A cysteine, the only one in the protein, lay at the edge of this binding site, in a loop just ahead of a helix beginning with proline and tyrosine. The target was a bacterial glutathione S-transferase N-terminal domain-containing protein, and the binder was an antibody Fv, numbered here sequentially along each chain.

Target sequence: MLELYQFEECPYSTQVRLKMSEWEIDYVLRNVSKLKPKRRRLKKVSGQTGVPTLIDSGRNVIIPGDEKKIIAYLRKHYRPTSIY

Starting heavy and light chains: VH: EVQLVESGGGLVQPGGSLRLSCAASGFSVSKYAMHWVRQAPGKGLEWVAVIDSDGTPLAYADSVKGRFTISADTSKNTAYLQMNSLRAEDTAVYYCARTMDESSPVLLYWGQGTLVTVSS VL: DIQMTQSPSSLSASVGDRVTITCRASQDVLKWLAWYQQKPGKAPKLLIYSASKLQSGVPSRFSGSGSGTDFTLTISSLQPEDFATYYCQQNFLRSSTFGQGTKVEIK

A model of the two together, with the target as the first chain:
Amino acid sequence: MLELYQFEECPYSTQVRLKMSEWEIDYVLRNVSKLKPKRRRLKKVSGQTGVPTLIDSGRNVIIPGDEKKIIAYLRKHYRPTSIY
Amino acid sequence: EVQLVESGGGLVQPGGSLRLSCAASGFSVSKYAMHWVRQAPGKGLEWVAVIDSDGTPLAYADSVKGRFTISADTSKNTAYLQMNSLRAEDTAVYYCARTMDESSPVLLYWGQGTLVTVSS
Amino acid sequence: DIQMTQSPSSLSASVGDRVTITCRASQDVLKWLAWYQQKPGKAPKLLIYSASKLQSGVPSRFSGSGSGTDFTLTISSLQPEDFATYYCQQNFLRSSTFGQGTKVEIK
């Protein structure tokens, strides 16, 4: 299961969401506060408060606070191959 | 009252080094991303670097990668720009800036700037 | 990197004129576009963020529009204090970029 920790106004989180939409990747959107100290759930599950953070529980992967690395990971493991 | 005061500018020879300071008051540097933006005399604004509120450098302009290092010291409430291998094209007024809020990349508060001149 | 191109590079206008400045991004930046005003010897001042949102304390004669790659800053009735250089900035990438600036001169 893919989870993306993010807040809607974050341009870096938006870059990930647009790729997930383009590549038709299903995920759970986990909203966090704009205020880093209030991101207690994200801190607990990932050890840090940066967004976007991707968690892939099926593969035991956490990609904290780096939209470029998240997109590269999704491209490698989840990007569908067009047959048509 | 949010204030940012840059210091450490001056005249330096090509190949030299200089460290700029951005002393913050009215907020904690541990709560906001901090940026450096420079402006060569008579020229436009050029973004230089950003550090996250946790002290992690996030990005540098291609023109300064490998030569400049952004950092912060929360005990002094100060951000820094270490500039190495300076070139004539690095001559500029250097501004530090703080984001609008903890989550926004928009630059609301700016310092007065400090002049760096790189010349033989 | 995303290149930001402003047009025009400079202009002269009379008090009361409607002034339009454009900013074009080399890639889609959605709405992550800010506008700044800079007067000689001063640091830049934020006017508009998220393409169209007016910053607190900025006169309502300033407005922003556009999304994607094409953005516009408009001054509906130019005032003497609006003599300045204006910059757009994309905030879509962490490696942000500014346009080259537009100098507005009052006649």

Every structure and every change in binding described here was predicted by a computational model, and none was observed in an experiment.

At the start, heavy-chain Asp52, Ser53, Glu102 and Ser103 met the target's Lys34–Lys36 loop, and heavy-chain Pro105 rested against target Pro11. Light-chain Trp32 and Phe92 covered the target's surface from Glu9 to Gln15, while light-chain Arg94 reached target Tyr12, Val51 and Glu67. A script chose the substitutions, and each step was compared with the baseline, the best design up to that point.

## Step 1: Aromatic rings in both chains

Heavy-chain G55Y with light-chain W32F was superior by the score and became the baseline. In CDR-H2, Gly55 had made no lasting contact, whereas the tyrosine just reached target Gln48. In CDR-L1, Trp32 had lain against target Glu9, Pro11 and Thr14 and donated a hydrogen bond to the Glu9 backbone. Phenylalanine, which has no such donor, kept only the Pro11 contact. That hydrogen bond was evidently dispensable, but the contacts did not explain the gain, and neither substitution could be credited alone.

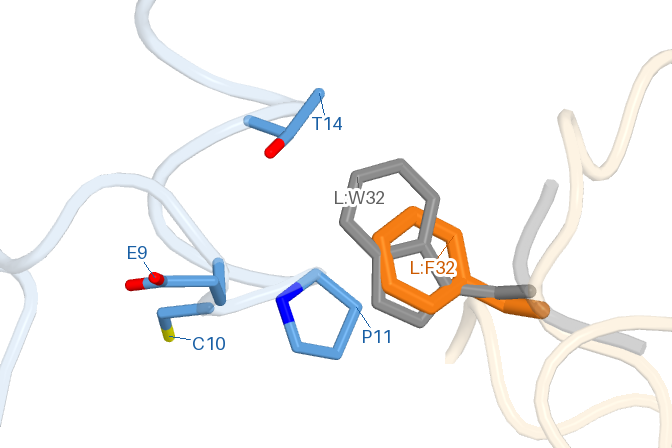
Light-chain W32F beside target Glu9, Cys10, Pro11 and Thr14, with the old side chain gray, the new one orange and the target's residues blue. In every panel, a dashed line is a polar contact in that particular model; only those that persist from model to model count as bonds in the text.

## Step 2: Pro105 and Arg94

Heavy-chain P105D together with light-chain R94Y was far inferior by the score. The model could no longer place the antibody reliably, so only the old contacts could be interpreted. Arg94, in CDR-L3, had leaned on target Tyr12, hydrogen-bonded to the Val51 backbone and formed a salt bridge with Glu67, which tyrosine cannot make. Aspartate in place of the CDR-H3 proline would also put a charge against the nonpolar ring of target Pro11. Either change could have done the damage.

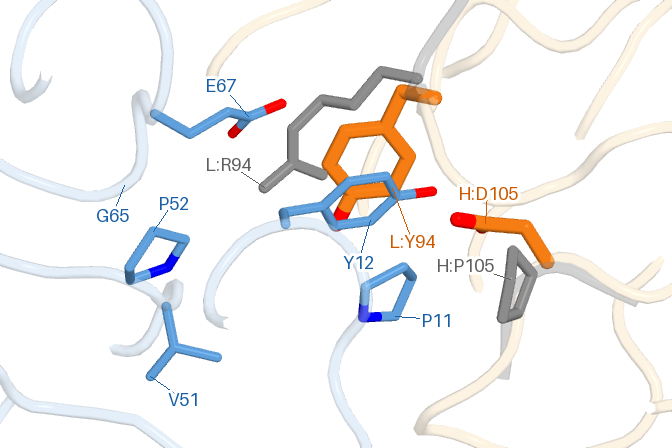
Light-chain R94Y and heavy-chain P105D laid onto the earlier pose, near target Pro11, Tyr12, Val51 and Glu67.

## Step 3: Ser103 and Phe92

Pairing heavy-chain S103L with light-chain F92Y gave a design far inferior by the score, with no trustworthy placement. Ser103, in CDR-H3, had nestled against target Phe7 and Lys34, where leucine would need more room. Phe92, in CDR-L3, had covered target Pro11, Thr14 and Gln15, with a backbone hydrogen bond to Gln15. Tyrosine could in principle keep that bond, though its hydroxyl would need space and a polar partner. This step could not separate the two effects.

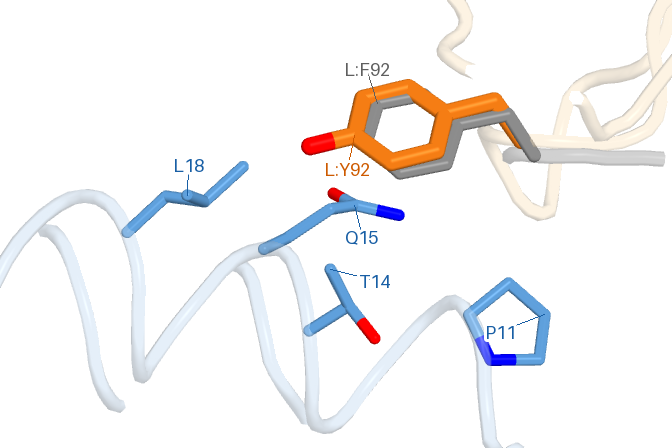
Light-chain F92Y with target Pro11, Thr14, Gln15 and Leu18.

## Step 4: Asp52 and Ser103

The heavy-chain pair D52W and S103E was far inferior by the score, and its binding geometry was uncertain. Tryptophan removed the carboxylate through which Asp52, in CDR-H2, had paired with target Lys36. Glutamate at 103 might seem a natural partner for target Lys34, but it also brought length and charge to where the serine had met target Phe7. A lost salt bridge and a crowded loop were both plausible causes.

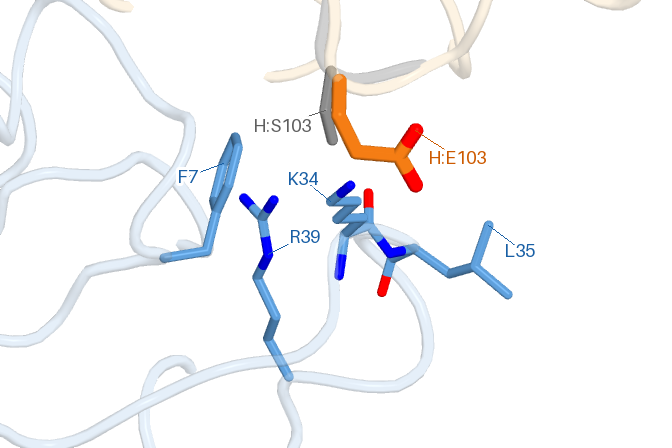
Heavy-chain S103E laid onto the earlier pose, among target Phe7, Lys34, Leu35 and Arg39.

## Step 5: Phe32 and Arg94

Light-chain F32L and R94K were together far inferior by the score, leaving the model without a convincing complex. Leucine stayed hydrophobic but gave up the flat face that Phe32 had presented to target Pro11. Lysine stayed positive but lacked the broad guanidinium group that can help arginine serve target Glu67, Val51 and Tyr12 at once. Preserving the general chemistry at both positions was not enough, which suggested that shape mattered at one or both.

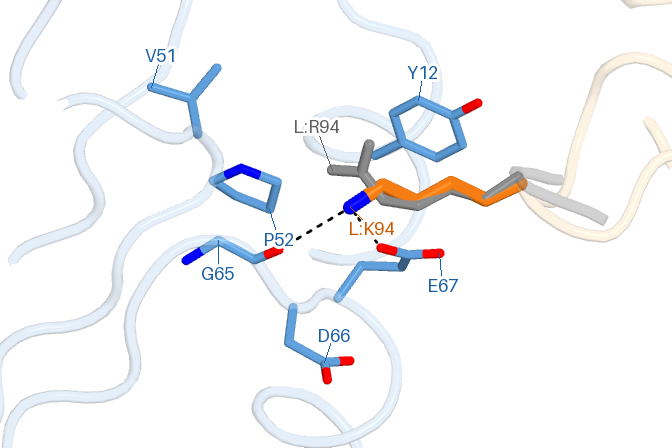
Light-chain R94K with target Tyr12, Val51, Pro52, Gly65, Asp66 and Glu67.

## Step 6: Charges at 103 and 94

With heavy-chain S103R and light-chain R94D, the design was far inferior by the score and could not be docked with any certainty. Aspartate at 94 would face target Glu67 with a like charge, replacing attraction with repulsion. Arginine at 103 would bring a long, positive side chain to the serine's spot beside target Phe7 and Lys34. Both looked unfavorable, and their shares of the loss were unknown.

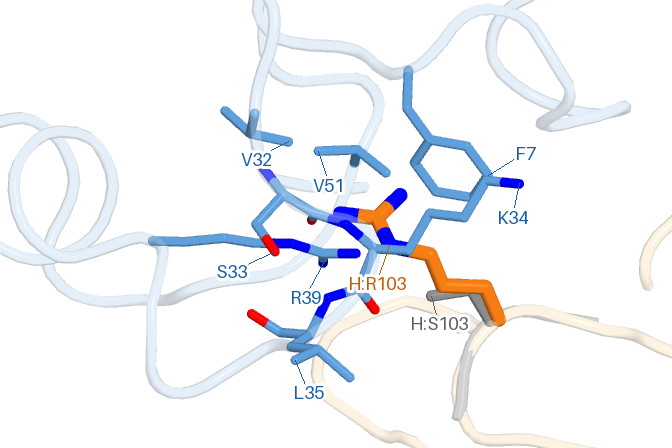
Heavy-chain S103R laid onto the earlier pose, near target Phe7, Lys34, Leu35 and Arg39.

## Step 7: Asp54 and Phe32

Heavy-chain D54N combined with light-chain F32P was also far inferior by the score, and no dependable pose emerged. Asp54 had only grazed target Lys36, although neutralizing it could have weakened a longer-range attraction. Proline at 32 removed the aromatic ring from target Pro11 and would constrain the CDR-L1 backbone. It was the more drastic change chemically, but it was not tested alone.

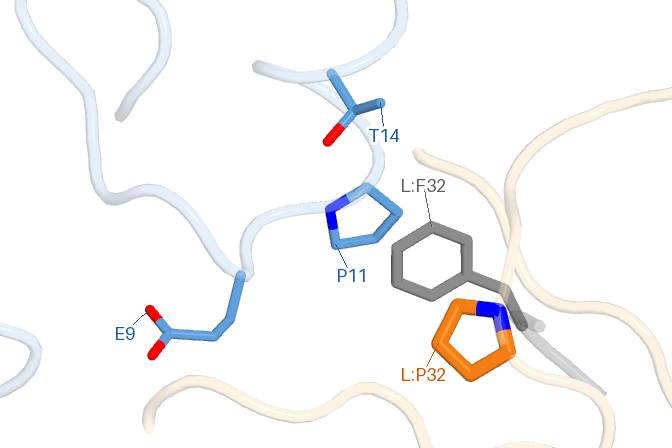
Light-chain F32P laid onto the earlier pose, beside target Glu9, Pro11 and Thr14.

## Step 8: Leu93

Light-chain L93S was about level with the baseline by the score and was not kept. Leucine and serine both made only glancing contact with target Tyr12 and Gln15. Although it sat between two well-engaged CDR-L3 residues, this position seemed to gain little from a hydrophobic side chain.

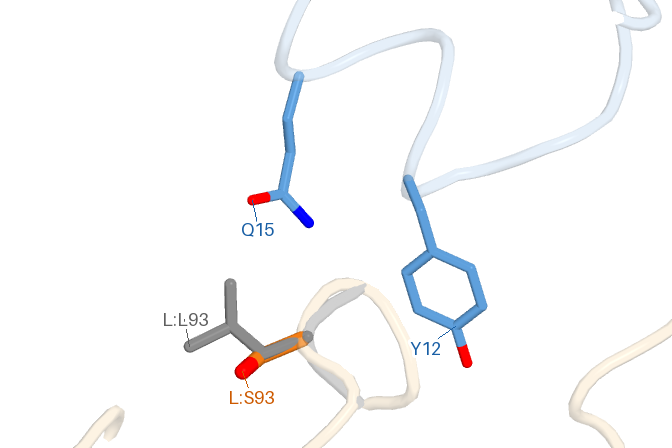
Light-chain L93S near target Tyr12 and Gln15.

## Step 9: Leu30 and Arg94

The light-chain combination of L30F and R94N proved far inferior by the score, with the antibody's position unresolved. Leu30, in CDR-L1, had brushed target Thr14 and Leu18, and whether a ring would fit there remained unknown. Asparagine can form hydrogen bonds, but it has neither the reach nor the charge that Arg94 had offered target Glu67. The result fitted a need for arginine, with the caveat that every replacement had come alongside another substitution.

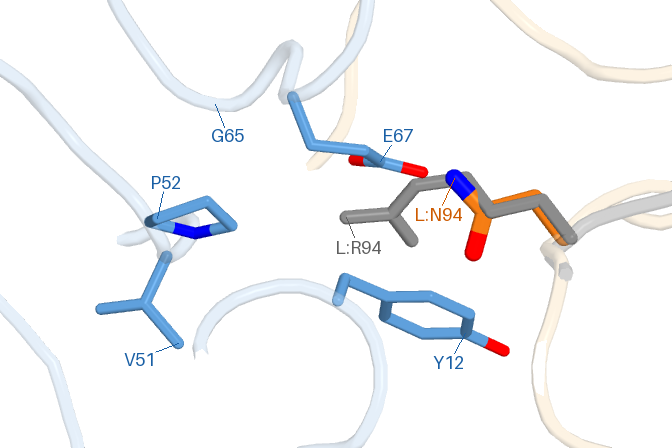
Light-chain R94N laid onto the earlier pose, near target Tyr12, Val51 and Glu67.

## Step 10: Ser103 alone

By itself, heavy-chain S103L was far inferior by the score and gave no credible binding arrangement. This substitution was therefore enough to account for step 3, leaving light-chain F92Y unjudged. Since designs with leucine, glutamate and arginine at 103 had all fared badly despite their different charges, the simplest inference was that the space beside target Phe7 and Lys34 suited only a small residue.

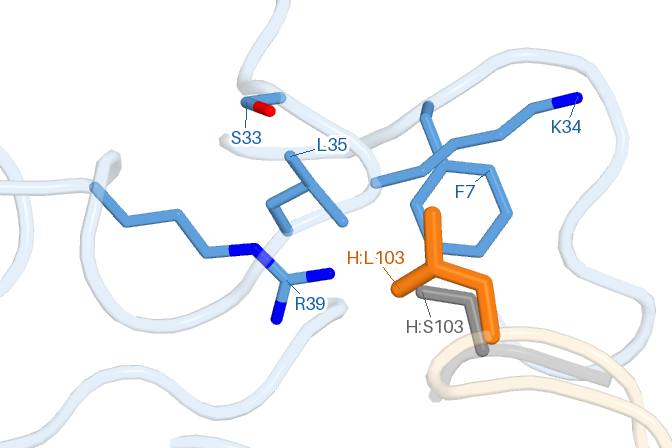
Heavy-chain S103L laid onto the earlier pose, among target Phe7, Ser33, Lys34, Leu35 and Arg39.

## Step 11: Ser53

Heavy-chain S53D was superior by the score and became the new baseline. The serine had by then been only skimming target Lys36. Aspartate lay against that lysine and formed a salt bridge with it, next door to heavy-chain Asp52, so better charge complementarity was the likely benefit. CDR-H3 adjusted too: heavy-chain Glu102 gained contact with target Phe7 and a salt bridge with Arg39, while heavy-chain Ser103 lost its contact with target Lys34.

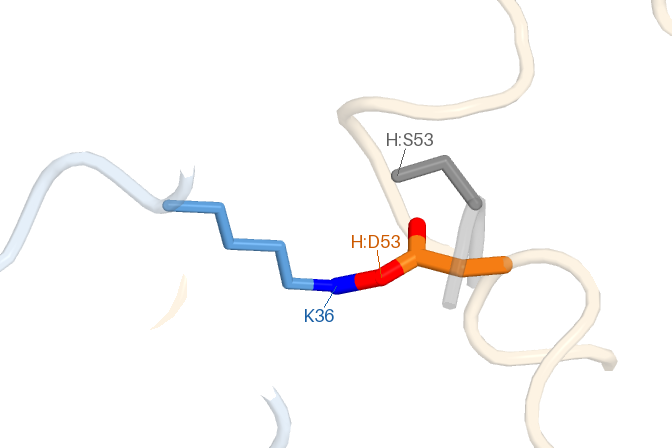
Heavy-chain S53D beside target Lys36.

## Step 12: Tyr55 and Thr56

Heavy-chain Y55W with T56Y was inferior by the score, so the baseline stood. Tyr55 had lightly touched target Gln48 and Gly65, and tryptophan settled more firmly against Gln48 alone. Thr56 had also skimmed target Gly65, but its replacement found no stable partner. Losing these faint Gly65 contacts may have mattered, though they hardly amounted to a full explanation.

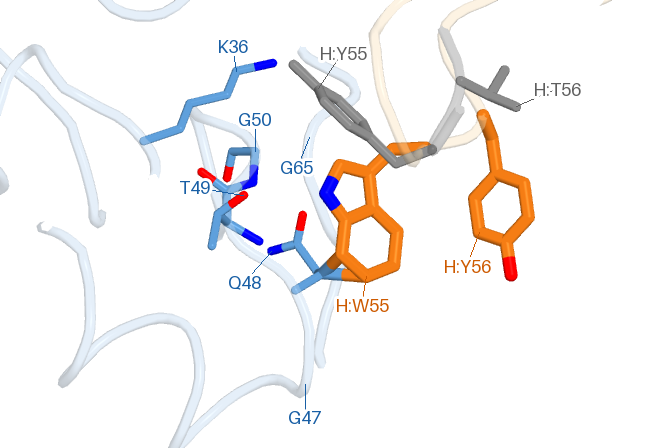
Heavy-chain Y55W and T56Y near target Lys36, Gln48, Gly50 and Gly65.

## Step 13: Tyrosines at 31 and 104

Heavy-chain K31Y and S104Y made the design superior by the score, and both were carried forward. Lys31, in CDR-H1, had hovered near target Lys36, a like charge. Tyrosine removed that charge and lay against target Pro37, the sort of surface that aromatic rings often favor. Neither serine nor tyrosine at 104 held a persistent contact, although heavy-chain Ser103 regained target Lys34. Position 31 offered the clearer rationale, but an indirect contribution from 104 remained possible.

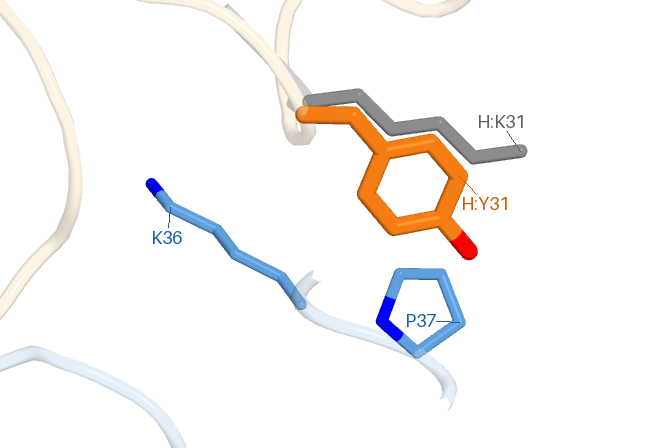
Heavy-chain K31Y with target Lys36 and Pro37.

## Step 14: Met100, Leu108 and Leu93

The combination of heavy-chain M100S and L108E with light-chain L93S was superior by the score, and all three entered the baseline. Neither heavy-chain position engaged the target before or after, and position 93 kept its marginal contacts with target Tyr12 and Gln15.

The differences appeared elsewhere in CDR-H3. Heavy-chain Asp101 now lay against target Leu35, Tyr104 met target Phe7, and Glu102 made a backbone hydrogen bond to target Lys34. Contacts from Glu102 to target Lys36 and from Ser103 to target Lys34 were lost. Because L93S had been neutral earlier, the heavy-chain pair may have helped by reshaping the loop, although neither was isolated.

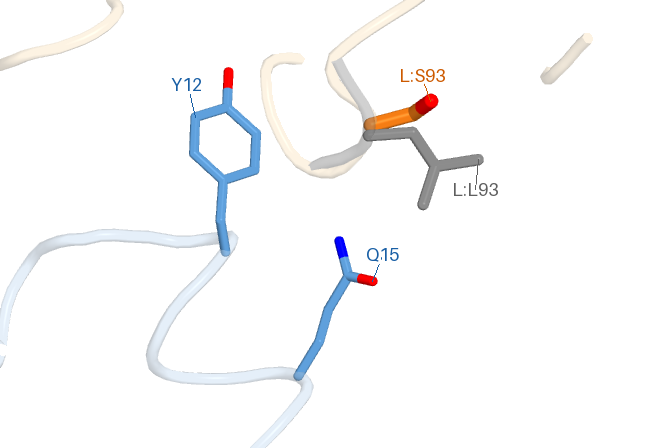
Light-chain L93S alongside target Tyr12 and Gln15.

## Step 15: Leu58

Superior by the score, heavy-chain L58K was adopted into the baseline. Neither side chain at this CDR-H2 position made sustained contact with the target, so the contacts did not explain the improvement.

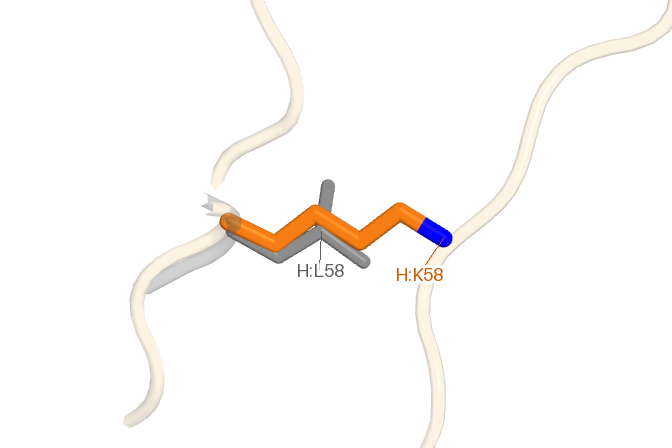
Heavy-chain L58K, with no target residue close enough to be drawn.

## Step 16: Tyr31 and Tyr55

Heavy-chain Y31K and Y55G, which restored the starting residues, were far inferior by the score and were not kept. Tyr31 had rested on target Pro37, and Tyr55 by now lay against target Gln48 and Pro64. Neither replacement held on to the target, and the pose shifted. Heavy-chain Asp52 lost its salt bridge with target Lys36, Asp53 left target Gly50, and Thr56 lost a hydrogen bond to the target's Gly65 backbone, which heavy-chain Lys58 picked up instead. One or both tyrosines apparently braced the neighboring polar contacts.

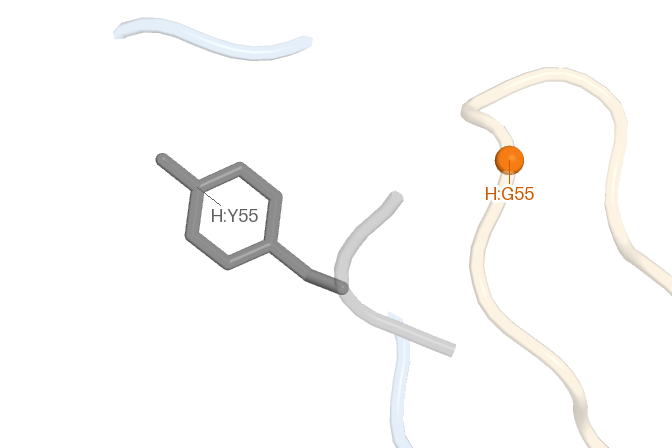
Heavy-chain Y55G, with the old binder laid onto the new pose and no target residue close enough to be drawn.

## The resulting complex

The best design came from step 15. It was far superior to the start by the score, and its interface was predicted with confidence. It carried heavy-chain K31Y, S53D, G55Y, L58K, M100S, S104Y and L108E, with light-chain W32F and L93S.

Final heavy and light chains: VH: EVQLVESGGGLVQPGGSLRLSCAASGFSVSYYAMHWVRQAPGKGLEWVAVIDDDYTPKAYADSVKGRFTISADTSKNTAYLQMNSLRAEDTAVYYCARTSDESYPVLEYWGQGTLVTVSS VL: DIQMTQSPSSLSASVGDRVTITCRASQDVLKFLAWYQQKPGKAPKLLIYSASKLQSGVPSRFSGSGSGTDFTLTISSLQPEDFATYYCQQNFSRSSTFGQGTKVEIK

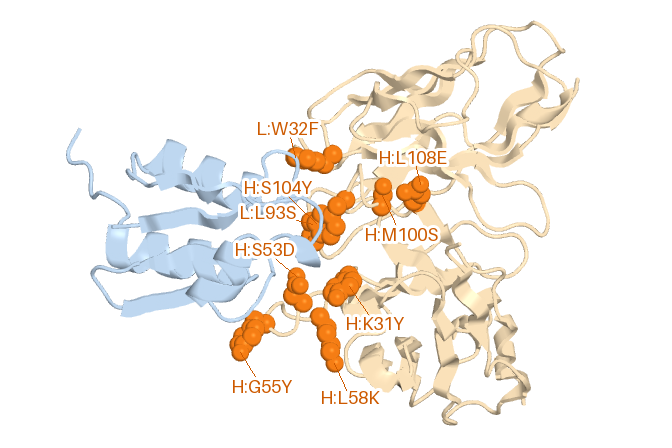
The whole final complex, with the target pale blue, the binder pale orange and the side chains that differ from the start shown as orange spheres.

## What this target asked of a binder

The predictions favored acidic side chains facing the target's lysines: heavy-chain Asp52 and Asp53 at Lys36, and heavy-chain Glu102, which ended up in a salt bridge with Lys34. They also favored keeping light-chain Arg94, whose length, charge and hydrogen-bond donors suited target Glu67, Tyr12 and the Val51 backbone.

Around these charges, the preferred design laid rings against the target. Heavy-chain Tyr31 met Pro37, Tyr55 met Gln48 and Pro64, Tyr104 met Phe7 and Tyr12, and Pro105 met Pro11 and Tyr12. Light-chain Phe32 covered target Cys10, Pro11 and Thr14, and light-chain Phe92 held target Gln15. Light-chain position 93 accepted either leucine or serine.

The clearest thing to avoid was bulk at heavy-chain 103, where leucine alone was enough to undo the modelled complex. On the weaker evidence of paired substitutions, the predictions also argued against replacing light-chain Arg94 or heavy-chain Asp52 or Pro105, losing the aromatic ring at light-chain 32, enlarging heavy-chain 55 and 56 together, or removing both heavy-chain Tyr31 and Tyr55.